# Mutational analysis of a nanobody against an HTH cro/C1-type domain-containing protein

The nanobody covers a largely helical surface of its target, an HTH cro/C1-type domain-containing protein, where acidic and basic side chains mix with exposed hydrophobic ones. All structures and changes in binding described here are computed, not measured.

Target sequence: MILVRQEIGDVLRDFRLQKGHTLRQVSGKASVALGYLSEVERGQKEASSEILAAVAEALDVPISAIMREVGERISVLEGLHPITDVVPDDLASLSDGVSAPELSLR

Starting nanobody: QVQLVESGGGLVQPGGSLRLSCAASGFTISDDYMTWVRQAPGKGPEWIAVISVRGYTRRTDSTKGRFTISRDNAKNTLYLQMTSLKPEDTALYYCAKEDYDNADGFYRGPGTQVTVSS

Predicted structure:
Amino acid sequence: MILVRQEIGDVLRDFRLQKGHTLRQVSGKASVALGYLSEVERGQKEASSEILAAVAEALDVPISAIMREVGERISVLEGLHPITDVVPDDLASLSDGVSAPELSLR
Amino acid sequence: QVQLVESGGGLVQPGGSLRLSCAASGFTISDDYMTWVRQAPGKGPEWIAVISVRGYTRRTDSTKGRFTISRDNAKNTLYLQMTSLKPEDTALYYCAKEDYDNADGFYRGPGTQVTVSS
């Protein structure tokens, strides 16, 4: 089962880490509780539209970029797109067609 | 007890390649997000690549297409494959992991120096 909240949380954490921001920095700028943002990133809570907007603004990342990345990851999980930027743990190439991102994460 | 030890740096000519390694202990690297960070002399740190628990990666635009983050879970080791190296890539490279329970903290290693010059 594909959990959209888990993909959203992963993408938010990816953007936050790529920007070099701590969980406290982003939660403070977005005016959300630190524990709540932690649960959102772990996929344990769904961010409301308002919270998603506040977090995106704190990250200086457009909501459209977040949702595009979420869509791309979900598309891979559904077997609709090849993975372009995922590098397997053993450096094996991903094949075209239906695949799951687990290929190199185990 | 979280420890990160980088290796594989050195002097290389422009256009060359290097593979950096980050040996991890005290945690399992596949259970957490891992990052590569570089710091050039006189500049602030630059977060150049991240790999998620599920293996998704992101890279900065300046290294896109040239640097690839990966890991070997059996060896508990993170890698950064660097190709088409430029003098601008000269920096101290270190791996980092978020101390997620301490909202402000990262664990990092001492780093490995990469110097690109002709």

Residues are numbered sequentially along each chain, not by an antibody scheme. Each mutant is made from, and compared with, the best design so far, called the parent.

## Y to D at position 56 and D to Y at position 101

The predicted call for this pair is greatly reduced binding. In the parent, CDR2 residue Y56 rests on target R73 and V86, while CDR3 residue D101 only grazes target R42. The mutant cannot be placed reliably on the target, so its contacts are unknown, and the two effects cannot be separated.

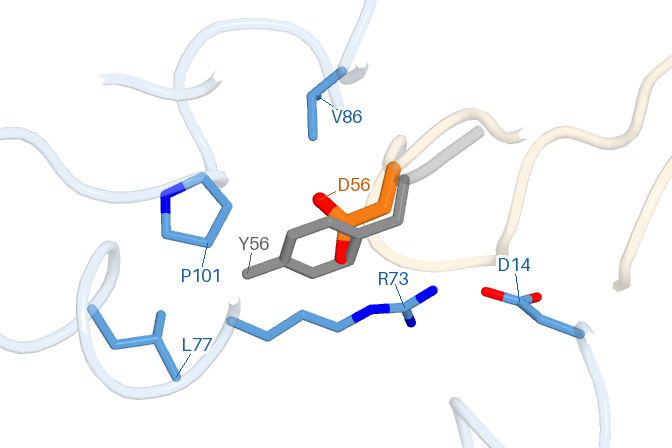
Y to D at position 56, overlaid on the parent's pose, with the old side chain gray, the new one orange and target D14, R73, L77 and V86 blue. Dashes in these pictures mark polar contacts in a single prediction; a bond that most other predictions lack is treated as absent in the text.

## T to V at position 57 and E to Y at position 98

These mutations seem highly unfavorable to predicted binding. In the parent, T57 in CDR2 hydrogen-bonds to the backbone of target D85, and E98 in CDR3 forms salt bridges with target R13 and R16. Valine lacks the hydroxyl and tyrosine the charge. Either loss could matter, but no dependable pose emerges.

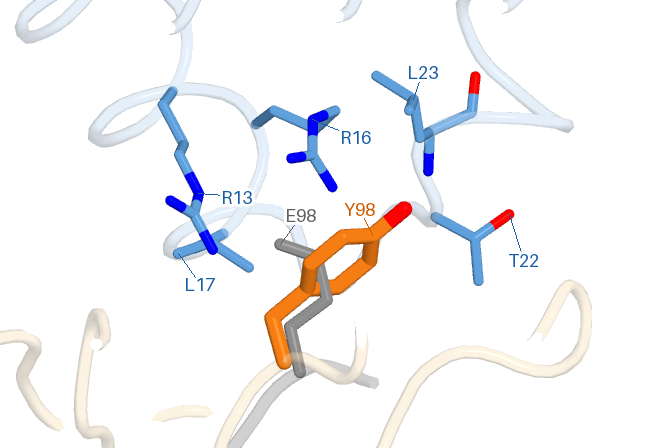
E to Y at position 98, overlaid on the parent's pose beside target R13, R16, L17 and L23.

## F to Y at position 106

This mutant is predicted to engage the target far less strongly than the parent does. F106 in CDR3 lies against target L17, whereas the tyrosine mutant has no well-defined pose. The added hydroxyl may be hard to accommodate at this nonpolar contact.

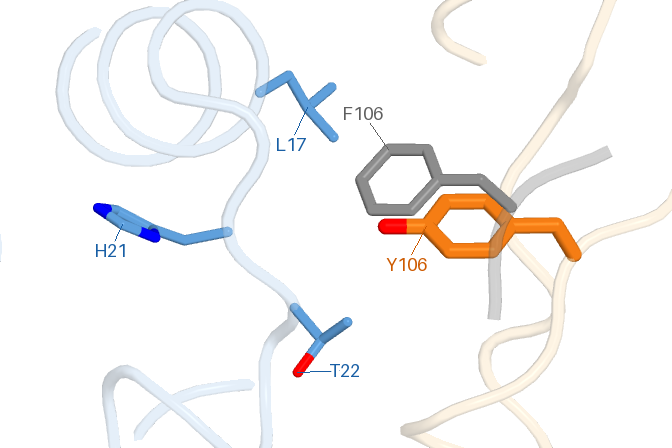
F to Y at position 106, with target L17, H21 and T22.

## Y to W at position 56

With tryptophan here, predicted binding is up on the parent. W56 keeps the tyrosine's contacts with target R73 and V86 and also reaches V76, L77 and L105. The larger indole probably covers more of this mostly hydrophobic patch. The mutant becomes the parent.

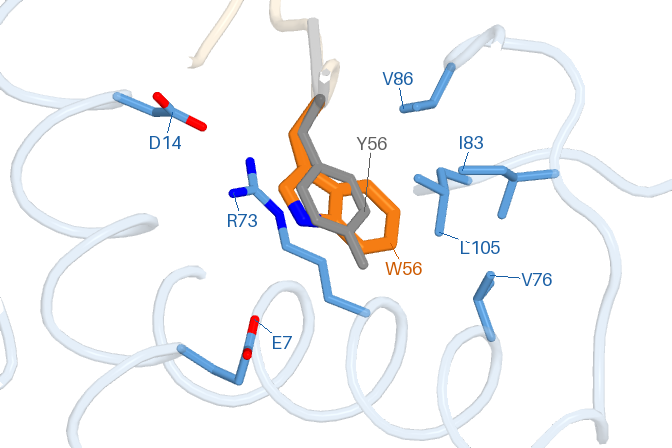
Y to W at position 56, with target R73, V76, V86 and L105.

## F to M at position 106

The modeled complex suggests that methionine loosens binding. Unlike phenylalanine, it makes no lasting contact with target L17. The binder shifts, losing the backbone hydrogen bond from its A103 to target R24 and bringing its R58 near the like-charged target R73. A flexible chain may brace the loop less well than a ring.

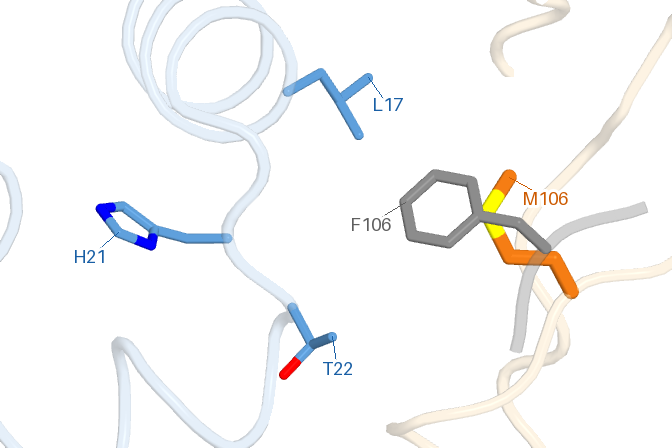
F to M at position 106, with target L17, H21 and T22.

## I to F at position 29 and D to Q at position 104

If both are introduced, binding is expected to improve. Position 29 in CDR1 has no persistent target contact before or after. In CDR3, Q104 only brushes target R24, with which D104 forms a salt bridge. Binder D32 also loses its salt bridge to target R13, and binder A103 its backbone bond to R24.

In exchange, binder V50 and F106 gain contacts with target Q18 and G20, respectively, and binder E98 hydrogen-bonds to the backbone of target L23. These gains may outweigh the losses, though neither mutation can be credited alone. Both are carried forward.

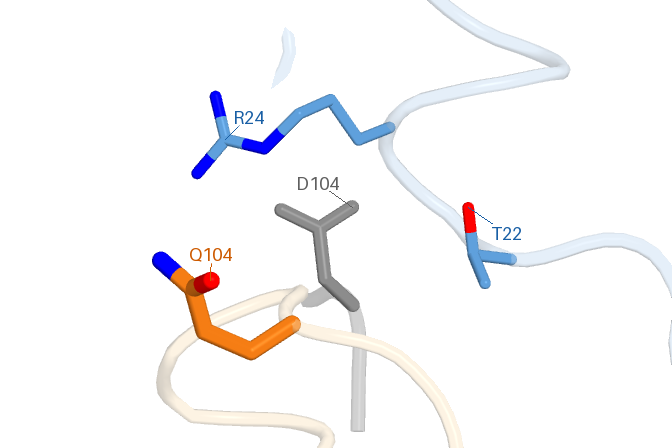
D to Q at position 104, with target T22 and R24.

## Y to N at position 100

Here the predicted call is reduced binding. Y100 in CDR3 nestles among target R13, L23, S38 and R42, hydrogen-bonding to E41 and the S38 backbone. Asparagine only skims R13, and the pose moves. Although polar, it is probably too short to reach the same partners.

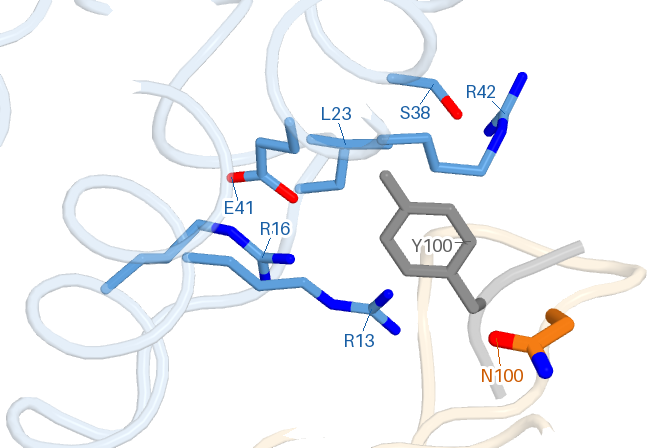
Y to N at position 100, with target R13, L23, S38, E41 and R42.

## V to P at position 53

Placed in the parent, proline appears favorable to predicted binding. Neither residue at this CDR2 position makes steady contact with the target. The binder resettles, so that its D32 regains the salt bridge to target R13 and its V50 meets target D14, while its W47 stops packing against target Q18. Proline may act indirectly by restricting the loop's shape. This mutant is the new parent.

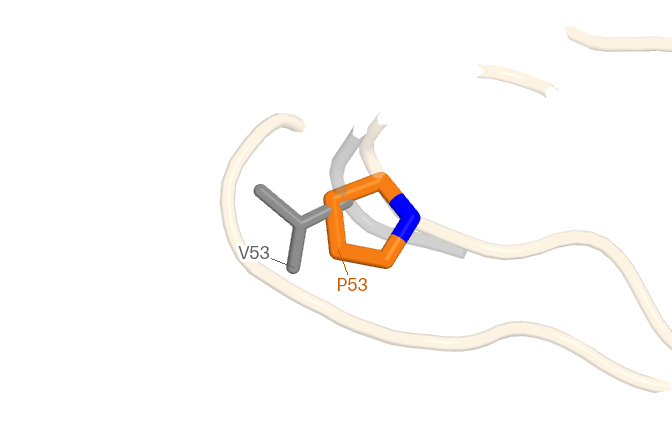
V to P at position 53, with no target residue near enough to be drawn.

## Y to R at position 33

The arginine mutant is computed to engage the target much more weakly than the parent does. Y33 in CDR1 hydrogen-bonds to target D10 and lies across R13 and L17. No reliable pose is found for the mutant, but a long, positive side chain may be ill suited beside target R13.

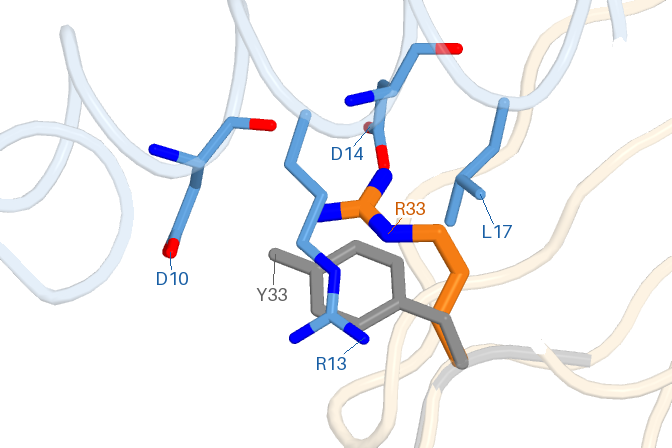
Y to R at position 33, overlaid on the parent's pose beside target D10, R13, D14 and L17.

## Y to W at position 33

With tryptophan at this site, predicted binding is sharply down. W33 contacts target D10, R13 and L17 and hydrogen-bonds to D14 instead of D10. These contacts do not explain so large a loss, although the altered pose suggests that the bulkier ring displaces the binder.

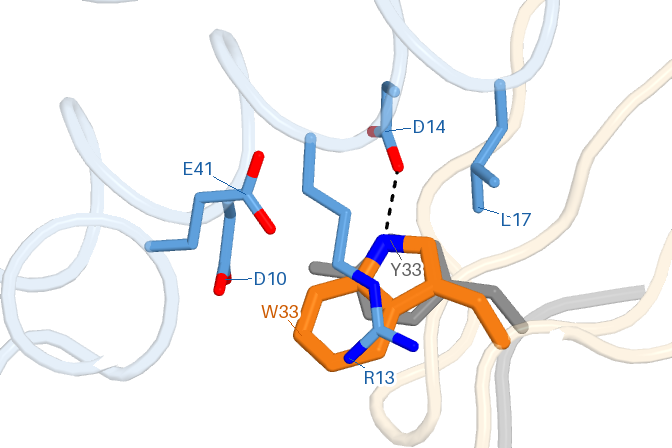
Y to W at position 33, with target D10, R13, D14 and L17.

## Y to F at position 100

Modeling suggests that phenylalanine loosens binding relative to the parent. Without the hydroxyl, the hydrogen bonds to target S38 and E41 disappear, and the ring keeps no stable contact. Binder D32 also loses its salt bridge to target R13. The hydroxyl probably anchors the ring in its site.

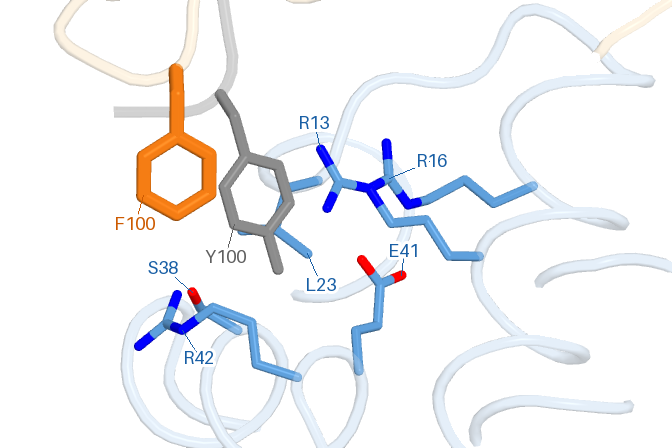
Y to F at position 100, with target R13, L23, S38, E41 and R42.

## W to N at position 56

If asparagine is introduced, the predicted verdict is severe impairment. The tryptophan's packing against target R73, V76 and L77 gives way to a glancing contact with D10. The pose changes, and the salt bridge from binder D32 to target R13 breaks. A small amide seems unable to cover the hydrophobic patch.

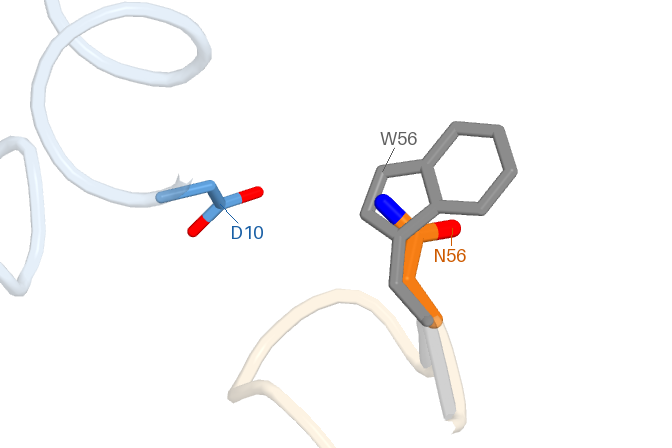
W to N at position 56, with the parent overlaid on the mutant's pose near target D10.

## W to S at position 56

For serine, the prediction is greatly reduced binding. It too leaves target R73, V76 and L77 and scarcely reaches D10, and the binder adopts a different pose. This supports a need for a large nonpolar surface here.

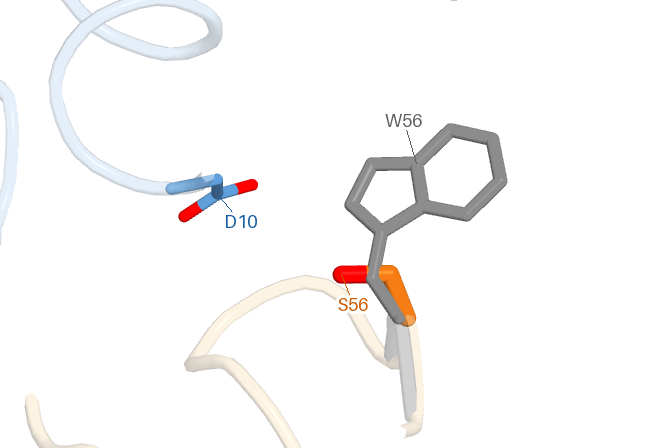
W to S at position 56, with the parent overlaid on the mutant's pose near target D10.

## Y to P at position 33 and F to D at position 106

Together, these seem strongly unfavorable to modeled binding. Of the tyrosine's contacts, P33 keeps only target R13, while D106 loses the phenylalanine's hold on target L17 and G20. In the shifted pose, binder W47 leaves target Q18 and G20, and binder R58 and E98 approach like charges on target R73 and E41. This mutant alone cannot show which mutation is responsible.

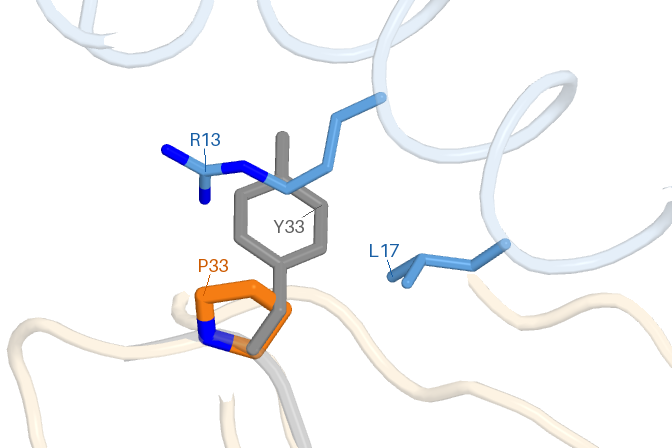
Y to P at position 33 in the double mutant, with the parent overlaid on the new pose near target R13 and L17.

## S to G at position 52

This mutant is predicted to engage the target about as strongly as the parent does. S52 in CDR2 makes only marginal contact with target D14, and glycine makes no steady contact, so the serine apparently contributes little. The parent is retained.

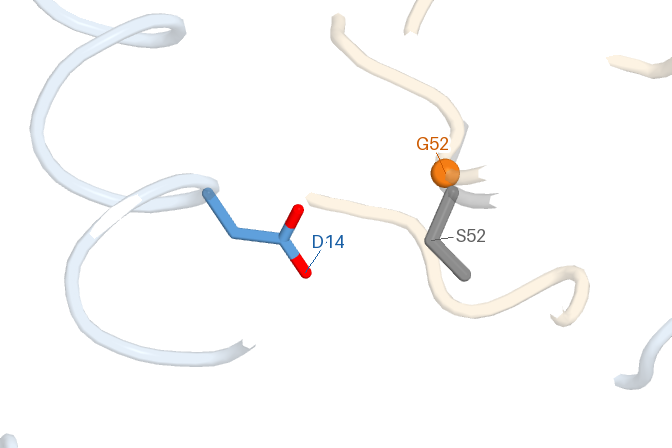
S to G at position 52, with target D14.

## Y to P at position 33

With proline alone, predicted binding is essentially flat, and the parent stays. P33 still touches target R13 and L17 in a shifted pose, and binder F106 gains target H21. The hydrogen bond to target D10 and the salt bridge from binder D32 to R13 are lost, so neither appears essential. The preceding double mutant's decline therefore points to D106, alone or in combination with proline.

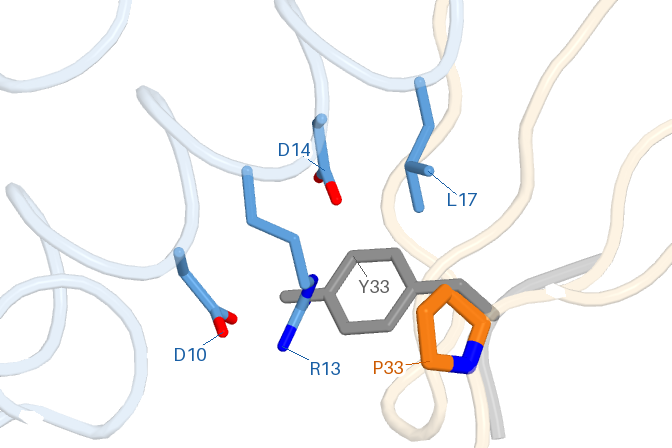
Y to P at position 33, with target D10, R13, D14 and L17.

## G to A at position 55 and R to P at position 58

The modeled complex indicates that this CDR2 pair loosens binding. Position 55 has no consistent target contact in either form. P58 keeps the arginine's contacts with target D14 and F15 but not Q18. Binder W47 loses its backbone hydrogen bond to Q18, and binder V50 leaves D14. Either mutation could distort the local backbone.

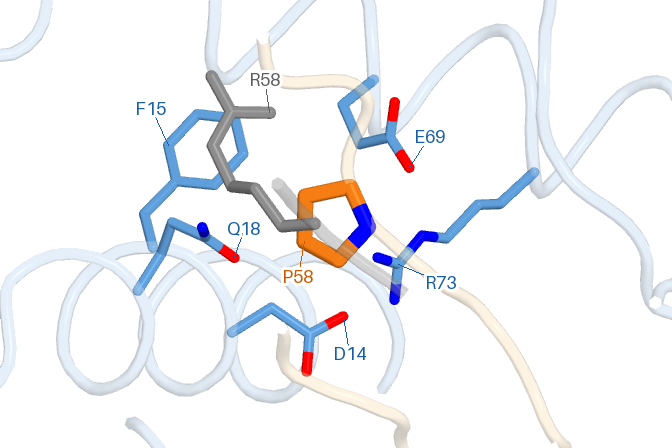
R to P at position 58, with target D14, F15, Q18, E69 and R73.

## R to F at position 58

If phenylalanine is introduced, binding is expected to be impaired. F58 retains target F15 and Q18, but the pose moves, and both it and binder V50 lose target D14. Arginine's flexible, positively charged side chain plausibly suits this partly acidic surface better.

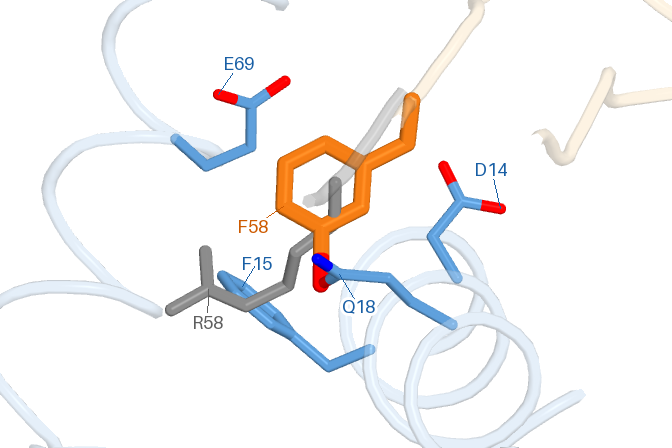
R to F at position 58, with target D14, F15, Q18 and E69.

## The final design and what the predictions favor

The best design carries I to F at position 29, V to P at position 53, Y to W at position 56 and D to Q at position 104. It is predicted to bind far better than the starting nanobody, and its interface is modeled with confidence.

Final nanobody: QVQLVESGGGLVQPGGSLRLSCAASGFTFSDDYMTWVRQAPGKGPEWIAVISPRGWTRRTDSTKGRFTISRDNAKNTLYLQMTSLKPEDTALYYCAKEDYDNAQGFYRGPGTQVTVSS

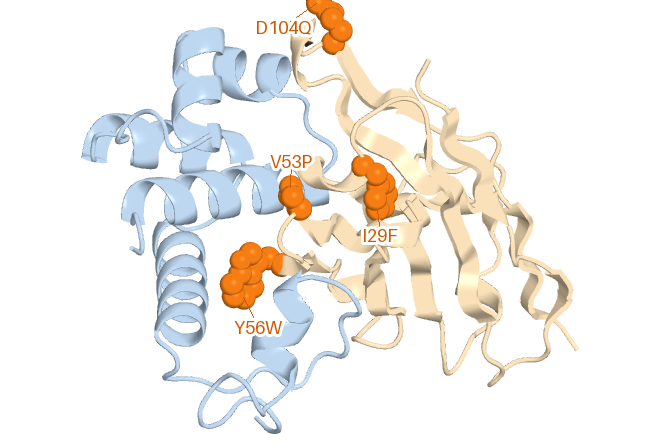
The final complex, with the target pale blue, the binder pale orange and side chains that differ from the start as orange spheres.

The predictions favor three aromatic anchors on the binder. Tryptophan at position 56 covers target R73, V76 and L77. Tyrosine at position 100 supplies both reach and a hydroxyl for target S38 and E41. Phenylalanine at position 106 lies on target L17 and G20.

Around these, arginine is preferred at binder position 58, against target D14, F15 and Q18. Binder E98 pairs with target R13 and R16, although its contribution is not isolated. Binder position 33 accepts tyrosine or proline against target R13 and L17, and proline at position 53 helps without a steady contact of its own.

The predictions disfavor small polar residues at position 56, asparagine or phenylalanine at 100, arginine or tryptophan at 33, phenylalanine at 58, and even conservative replacements of the phenylalanine at 106.